Designing a minibinder against a bacterial MPN domain-containing protein

The surface this binder covers has two parts. One is the target's N-terminal stretch of loops and short strands, rich in aromatic side chains. The other is a helical face that mixes nonpolar patches with charged residues. The binder, 86 residues long, meets them with four strands and a helix.

Target sequence: MKNNLFYGGEVDGFKYTDKEYNRKTGSYYWVTTRLLRESGPWPASHIKTPEDVYELAKEQLDIENLDREHFIALYLNRKGVILAAETISVGGLHSSIVHPREVFKPALLVSAASIIVLHNHPSGDPTPSQPDIDITNRLIAAGEVIGIEVIDHVVIGHNTWVSLKARGFI

Starting binder sequence: MRKLETYLASKDAISEEGDKVRISHQITFFEDDRGEYHAVVLITVRNKKTGEVLARDIEWLDLTAAEPDELLEEAREAGFKVVKIA

Predicted structure:
Amino acid sequence: MKNNLFYGGEVDGFKYTDKEYNRKTGSYYWVTTRLLRESGPWPASHIKTPEDVYELAKEQLDIENLDREHFIALYLNRKGVILAAETISVGGLHSSIVHPREVFKPALLVSAASIIVLHNHPSGDPTPSQPDIDITNRLIAAGEVIGIEVIDHVVIGHNTWVSLKARGFI
Amino acid sequence: MRKLETYLASKDAISEEGDKVRISHQITFFEDDRGEYHAVVLITVRNKKTGEVLARDIEWLDLTAAEPDELLEEAREAGFKVVKIA
Repeated sequence: MKNNLFYGGEVDGFKYTDKEYNRKTGSYYWVTTRLLRESGPWPASHIKTPEDVYELAKEQLDIENLDREHFIALYLNRKGVILAAETISVGGLHSSIVHPREVFKPALLVSAASIIVLHNHPSGDPTPSQPDIDITNRLIAAGEVIGIEVIDHVVIGHNTWVSLKARGFI
Repeated sequence: MRKLETYLASKDAISEEGDKVRISHQITFFEDDRGEYHAVVLITVRNKKTGEVLARDIEWLDLTAAEPDELLEEAREAGFKVVKIA
């Protein structure tokens, strides 16, 4: 197997080369990151149970009735209070779209202690698929390395939900 | 997943601006319930002169056709020095 990770000449947009040579010109990019507060602040919300995630999804995110899958990360402090939420993906959970890079960048930005992920099934059936389980285990492993725990994955159906942790899928 | 060994793969390189940098890959291996291997790779680029971290990234690798030793050998072939750290 030949892995491009070691040969790419680039890390997160930063380019490099193994070879020294006369450089006549260079270039750079302005890179800016920031928190966006797109709506008024949510009420102080503690996430203590998977039902709290479902209630948030129903009352504030309104994702239960969307016609496509929305994968959302909730970023929590040590007390379980939501610091931020972000839609990571719309339309699918393919591993190249729901990548640890995309899930953990916002976590680092807001200094999250832990993460809960959720997504809806437009069918209304919250039964997790094998890909749902696989991506969750991948995020948990990445969280162990980064030091930001991925606590659970809650799948949102129609008036119902499944916690992967509570049901023993993870 | 079962956490396995951790390695640090590093090498020196030159940025587009001509600065000397160190590329570091912290590679942590995992084995899943089916006996297949995976890696979480933390990537850091540091300016060697100032110590400044210029870039960070994370990658996930599925090693279904390869074992951890093959990944480490690929790193060595690409010029990285590889050391076990955990």

Every structure and outcome here is computed, and none is measured. Each mutant is built from and compared with the reference, the best design so far, beginning with the starting binder. All edits are to the binder.

What does p.Ile58Val do in strand 4?

Result: Predicted affinity decreases. Binder Ile58 rests against target Pro100, Arg101 and Ile146, and its backbone hydrogen-bonds to Arg101. Valine is one carbon shorter and may fill this space less well, but the mutant cannot be placed confidently, so its contacts are unknown.

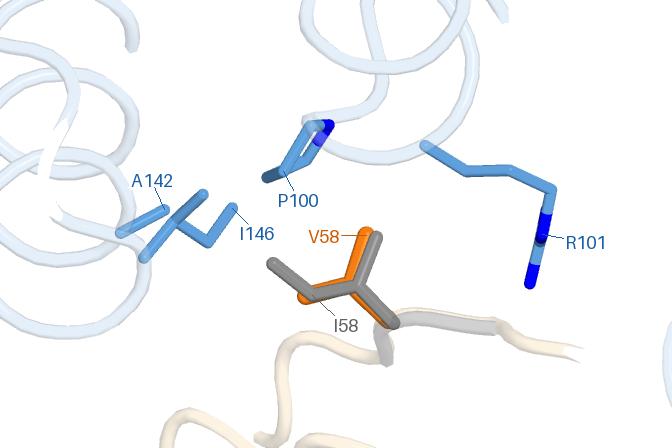
The p.Ile58Val site, with the old side chain gray, the new one orange, and target Pro100, Arg101, Ala142 and Ile146 blue. Only one of the repeated predictions is pictured each time, with dashes for its possible hydrogen bonds; the text goes by what most predictions agree on, which may be fewer bonds.

What about reversing the neighboring charge with p.Asp57Arg?

Result: The edit is predicted to impair binding. Binder Asp57 forms a salt bridge with target Arg101, and an arginine would put two positive charges together. Repulsion is plausible, although no reliable pose emerges to show it.

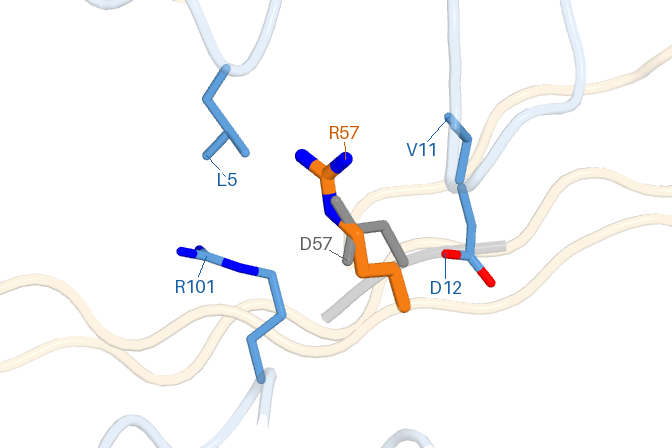
The p.Asp57Arg edit with target Leu5, Val11, Asp12 and Arg101.

How does p.Val40Leu fare in strand 3?

Result: The modelled interaction gets stronger. Binder Val40 touches target Ala141, Ala142 and Val145, and leucine keeps the latter two. Binder Met1 now reaches Ala141, and binder Leu42 meets target Ile146. The longer side chain seems to let this nonpolar patch fit together better. This mutant becomes the reference.

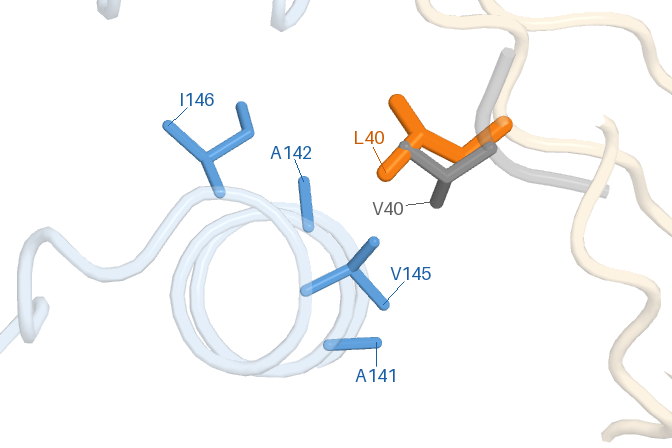
The p.Val40Leu edit with target Ala141, Ala142, Val145 and Ile146.

With binder Leu40 in place, what does p.Ile58Val do?

Result: Predicted affinity decreases sharply. Valine still touches target Arg101, but the backbone hydrogen bond to it disappears. Isoleucine's extra bulk may hold the strand where that bond can form.

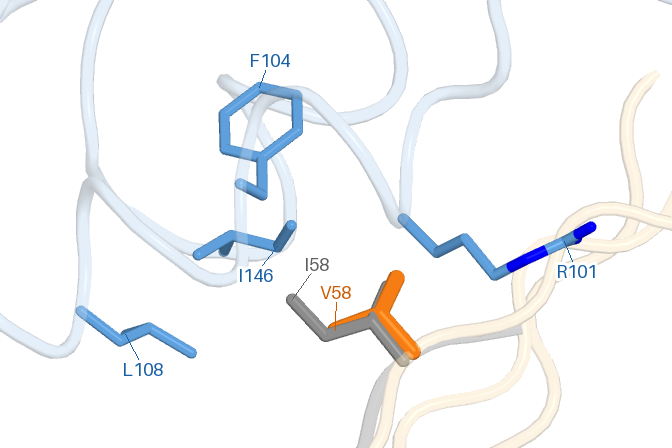
The p.Ile58Val edit with target Arg101, Phe104, Leu108 and Ile146.

What follows from p.Glu59Leu, next along strand 4?

Result: The modelled interaction gets weaker. Leucine preserves the contact that binder Glu59 makes with target Leu5, but cannot replace its salt bridge with target Arg101. Binder Ile58 also loses its backbone hydrogen bond to that arginine.

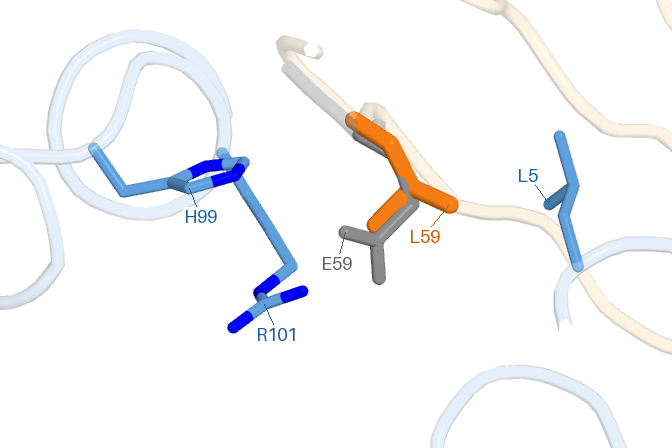
The p.Glu59Leu edit with target Leu5, His99 and Arg101.

And the polar substitution p.Glu59Gln?

Result: This edit is predicted to be harmful too. Glutamine also keeps target Leu5 and loses the salt bridge, while binder Ala55 and Asp57 part from target Val11 and Asp12, respectively. Since glutamine has nearly the shape of glutamate, the negative charge is probably what matters.

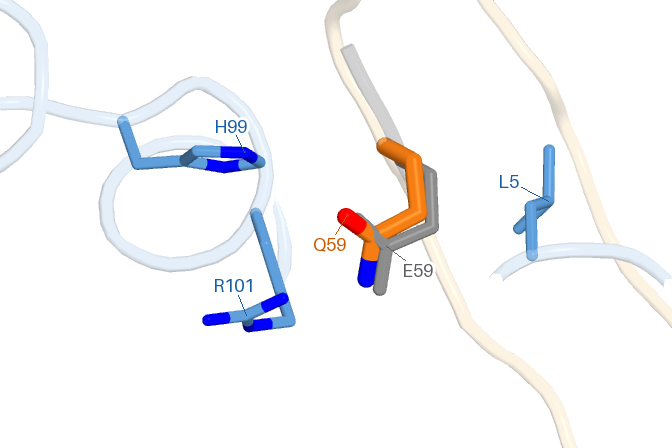
The p.Glu59Gln edit with target Leu5, His99 and Arg101.

What happens with p.Glu16Lys + p.His25Tyr + p.Arg34Glu?

Result: The mutant is inferior by the computed score. Binder Lys16, in a loop, adds target Tyr21 to its contact with Lys15. In strand 2, binder Tyr25 stays against target Leu5 and Phe6 and hydrogen-bonds to the Leu5 backbone. The charge reversal at loop position 34, however, removes a salt bridge with target Asp134. That loss may outweigh the gains, but the edits are not separated.

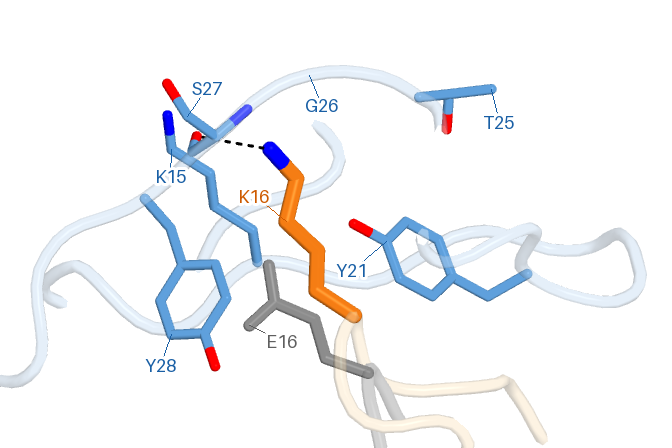
The p.Glu16Lys edit with target Lys15, Tyr21, Thr25 and Tyr28.

What is the effect of p.Val45Tyr in strand 3?

Result: Predicted affinity increases. Binder Val45 touches target Val11 and Phe14, whereas tyrosine lies against Phe14 and Tyr16. A ring plausibly suits these aromatic neighbors. Binder Ile14 and Ile43 lose contacts with target Lys19 and Val11, respectively, but binder Asp57 also moves away from the like charge of target Asp12. The reference now carries Tyr45.

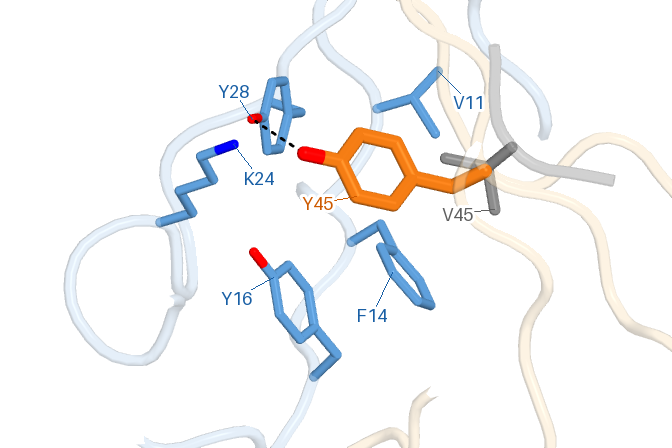
The p.Val45Tyr edit with target Val11, Phe14, Tyr16 and Tyr28.

How does a ring introduced by p.Leu54Phe compare?

Result: It is predicted to be harmless, with no clear gain. In strand 4, binder Leu54 sits against target Phe14, while phenylalanine only grazes Phe14, Tyr16 and Thr17. Elsewhere, gains and losses may cancel: binder Trp60 picks up target Ala141, for example, while binder Lys11 loses its salt bridge with target Asp18. The reference keeps leucine.

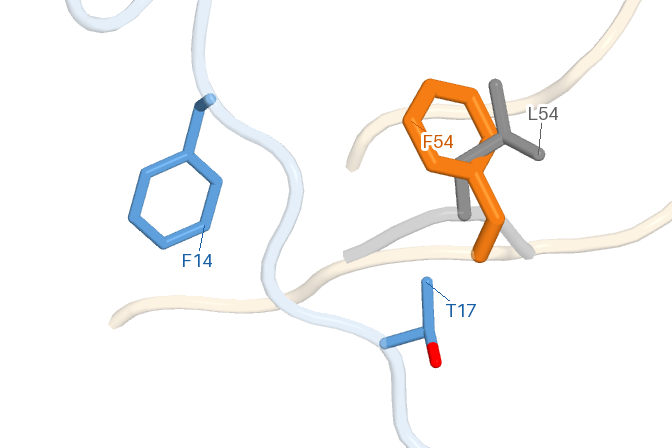
The p.Leu54Phe edit with target Phe14 and Thr17, the old binder overlaid on the new pose.

What comes of p.Lys11Asn + p.Gln26Tyr + p.Ala55Trp?

Result: The modelled interaction gets much weaker. In strand 1, binder Asn11 gives up the salt bridge with target Asp18. In strand 2, binder Tyr26 finds no lasting partner, where glutamine brushed target Val145. In strand 4, binder Trp55 meets target Val11 and Asp12 in place of Phe14, which binder Leu54 also leaves. Both lost charge and added bulk could contribute.

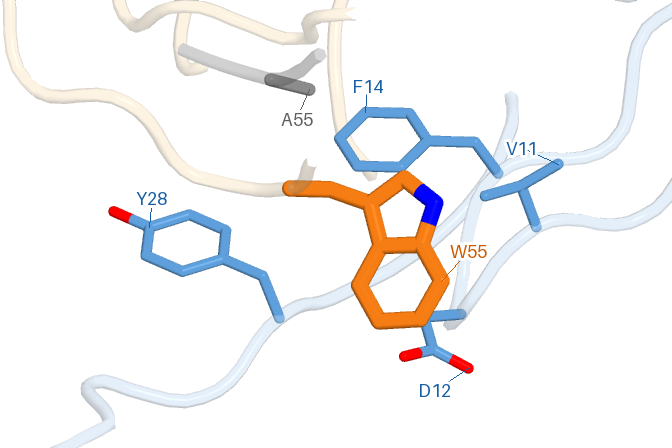
The p.Ala55Trp edit with target Val11, Asp12, Phe14 and Tyr28.

How does p.Lys3Arg + p.Ala13Met + p.Arg56Phe turn out?

Result: The combination is predicted to improve binding. In strand 1, binder Arg3 remains peripheral, near target Glu144 and Val145, while binder Met13 settles against target Tyr16, which alanine scarcely reached. In strand 4, binder Arg56 only brushed the like-charged target Lys105. Phenylalanine there lies against target Leu108, and its backbone hydrogen-bonds to target Asp12 and Lys105. Better nonpolar packing is a reasonable explanation, though no single edit can take the credit. All three enter the reference.

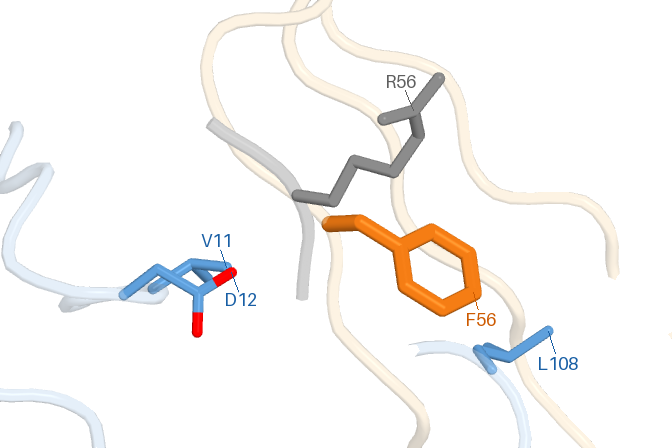
The p.Arg56Phe edit with target Val11, Asp12 and Leu108.

What does p.Phe30Trp + p.Phe56Asn + p.Ala75Tyr do?

Result: Predicted affinity decreases by a wide margin. Binder Trp30, in strand 2, keeps target Ala141 and adds Glu144. Binder Asn56 retains the backbone bond to target Asp12 but loses Lys105 and Leu108. In the helix, binder Tyr75 still touches target Phe6, but binder His25 and Ile27 no longer do. Crowding around Phe6 and the missing ring at position 56 are both possible causes.

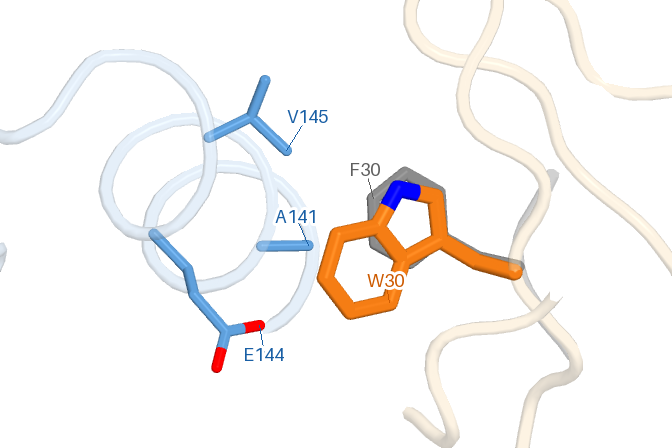
The p.Phe30Trp edit with target Ala141, Glu144 and Val145.

What about the loop edit p.Glu16Trp?

Result: It is predicted to be harmful. Binder Glu16 rests on target Asn22, while tryptophan skims the stretch from target Lys15 to Gly26 without settling. Binder Leu42 and Phe56 also lose target Ile146 and Leu108, respectively. The large ring appears to find no pocket here.

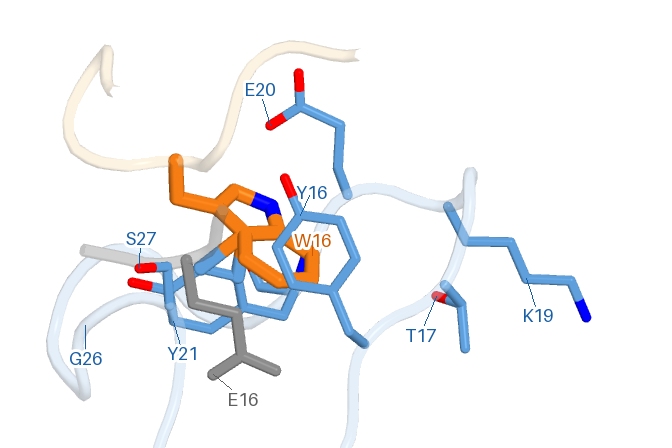
The p.Glu16Trp edit with target Tyr16, Thr17, Glu20 and Tyr21.

How does p.Ala75Thr behave in the helix?

Result: Predicted affinity is essentially unchanged. Threonine touches target Phe6 as alanine does. The pose shifts, and binder Lys11, Met13 and Glu16 lose their respective contacts with target Asp18, Tyr16 and Asn22. The contacts do not explain why this costs so little. Alanine stays in the reference.

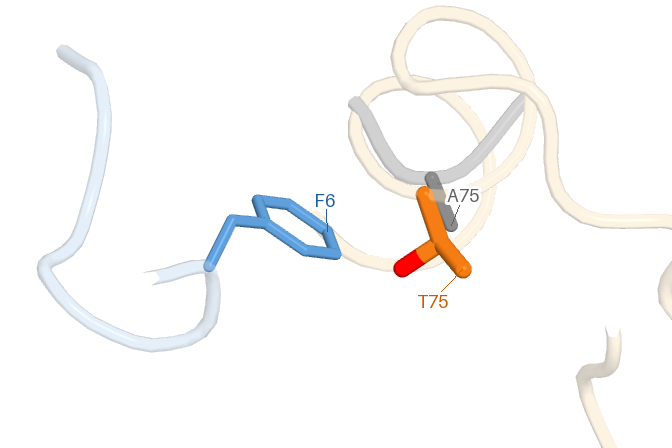
The p.Ala75Thr edit with target Phe6.

What is the outcome of p.Glu16Asp + p.His25Tyr + p.Phe56Val?

Result: The modelled interaction gets weaker. The shorter binder Asp16 leaves target Asn22 and only grazes Arg23. Binder Tyr25 again hydrogen-bonds to the backbone of target Leu5. Binder Val56 holds none of phenylalanine's contacts, and the salt bridge from binder Lys11 to target Asp18 goes as well. This fits a role for the ring at position 56 without isolating it.

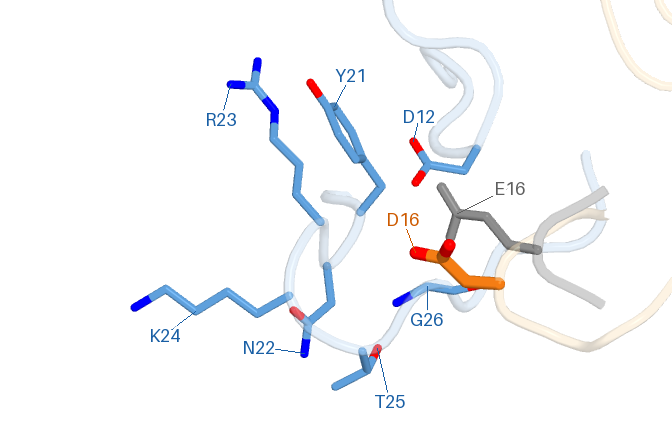
The p.Glu16Asp edit with target Tyr21, Asn22, Arg23 and Lys24.

What happens with p.Glu16Asp + p.Val41Tyr + p.Glu59Ala?

Result: The mutant is inferior by the computed score. Binder Asp16 has only a tenuous contact with target Asn22. In strand 3, binder Tyr41 keeps target Leu5 and adds Phe6 and a hydrogen bond to Asn3. Binder Ala59 touches Leu5 but loses the salt bridge with target Arg101, and binder Phe56 leaves target Leu108. The earlier single edits at position 59 make the missing charge a likely contributor.

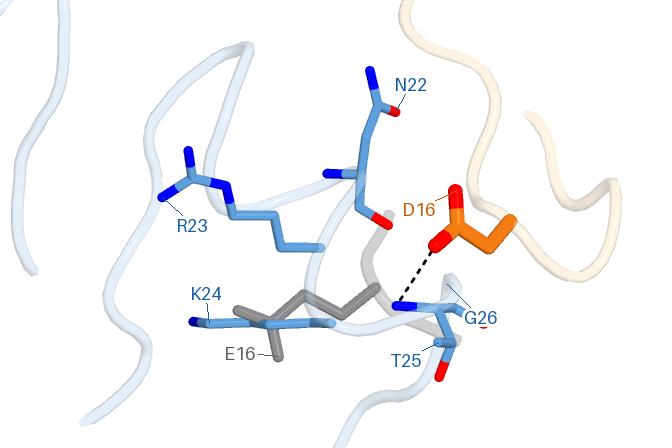
The p.Glu16Asp edit with target Asn22, Arg23 and Lys24, the old binder overlaid on the new pose.

The best design overall carries p.Lys3Arg + p.Ala13Met + p.Val40Leu + p.Val45Tyr + p.Arg56Phe. Its predicted binding is far better than that of the starting binder, and its interface is modelled with confidence.

Final binder sequence: MRRLETYLASKDMISEEGDKVRISHQITFFEDDRGEYHALVLITYRNKKTGEVLAFDIEWLDLTAAEPDELLEEAREAGFKVVKIA

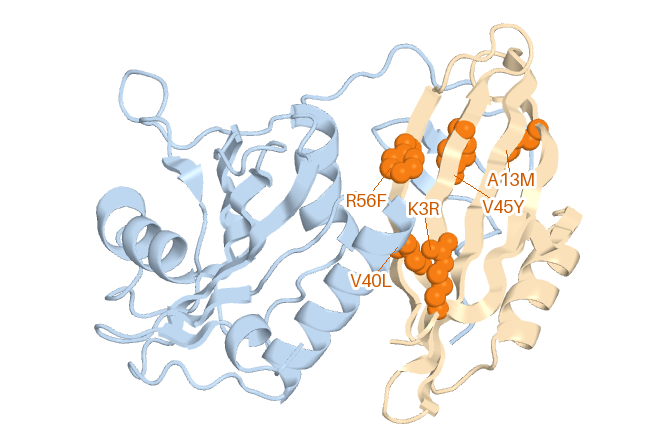
The whole final complex, with the target pale blue, the binder pale orange, and side chains that differ from the start as orange spheres.

What does this target want from a binder?

The predictions favor a strand 4 built around target Arg101, with acids at binder positions 57 and 59 and isoleucine between them. Next to these, binder Phe56 covers target Leu108, although its benefit is seen only in combinations. Further salt bridges join binder Lys11, Arg34 and Asp62 to target Asp18, Asp134 and Arg138, respectively, but none is tested alone.

On the nonpolar patches, the predictions favor leucine at binder position 40 against target Ala142 and Val145, and tyrosine at 45 against target Phe14 and Tyr16, with binder Met13 also on Tyr16. Target Phe6 is enclosed by binder His25, Ile27, Phe80 and the helix, where position 75 accepts alanine or threonine.

The predictions argue against reversing the charge at binder position 57, neutralizing 59, shortening 58 to valine, or placing tryptophan at 16. More tentatively, they disfavor small replacements at 56 and large rings at 55 or 75. Added bulk and new hydrogen bonds seem worthwhile only when the existing salt bridges and close packing largely survive.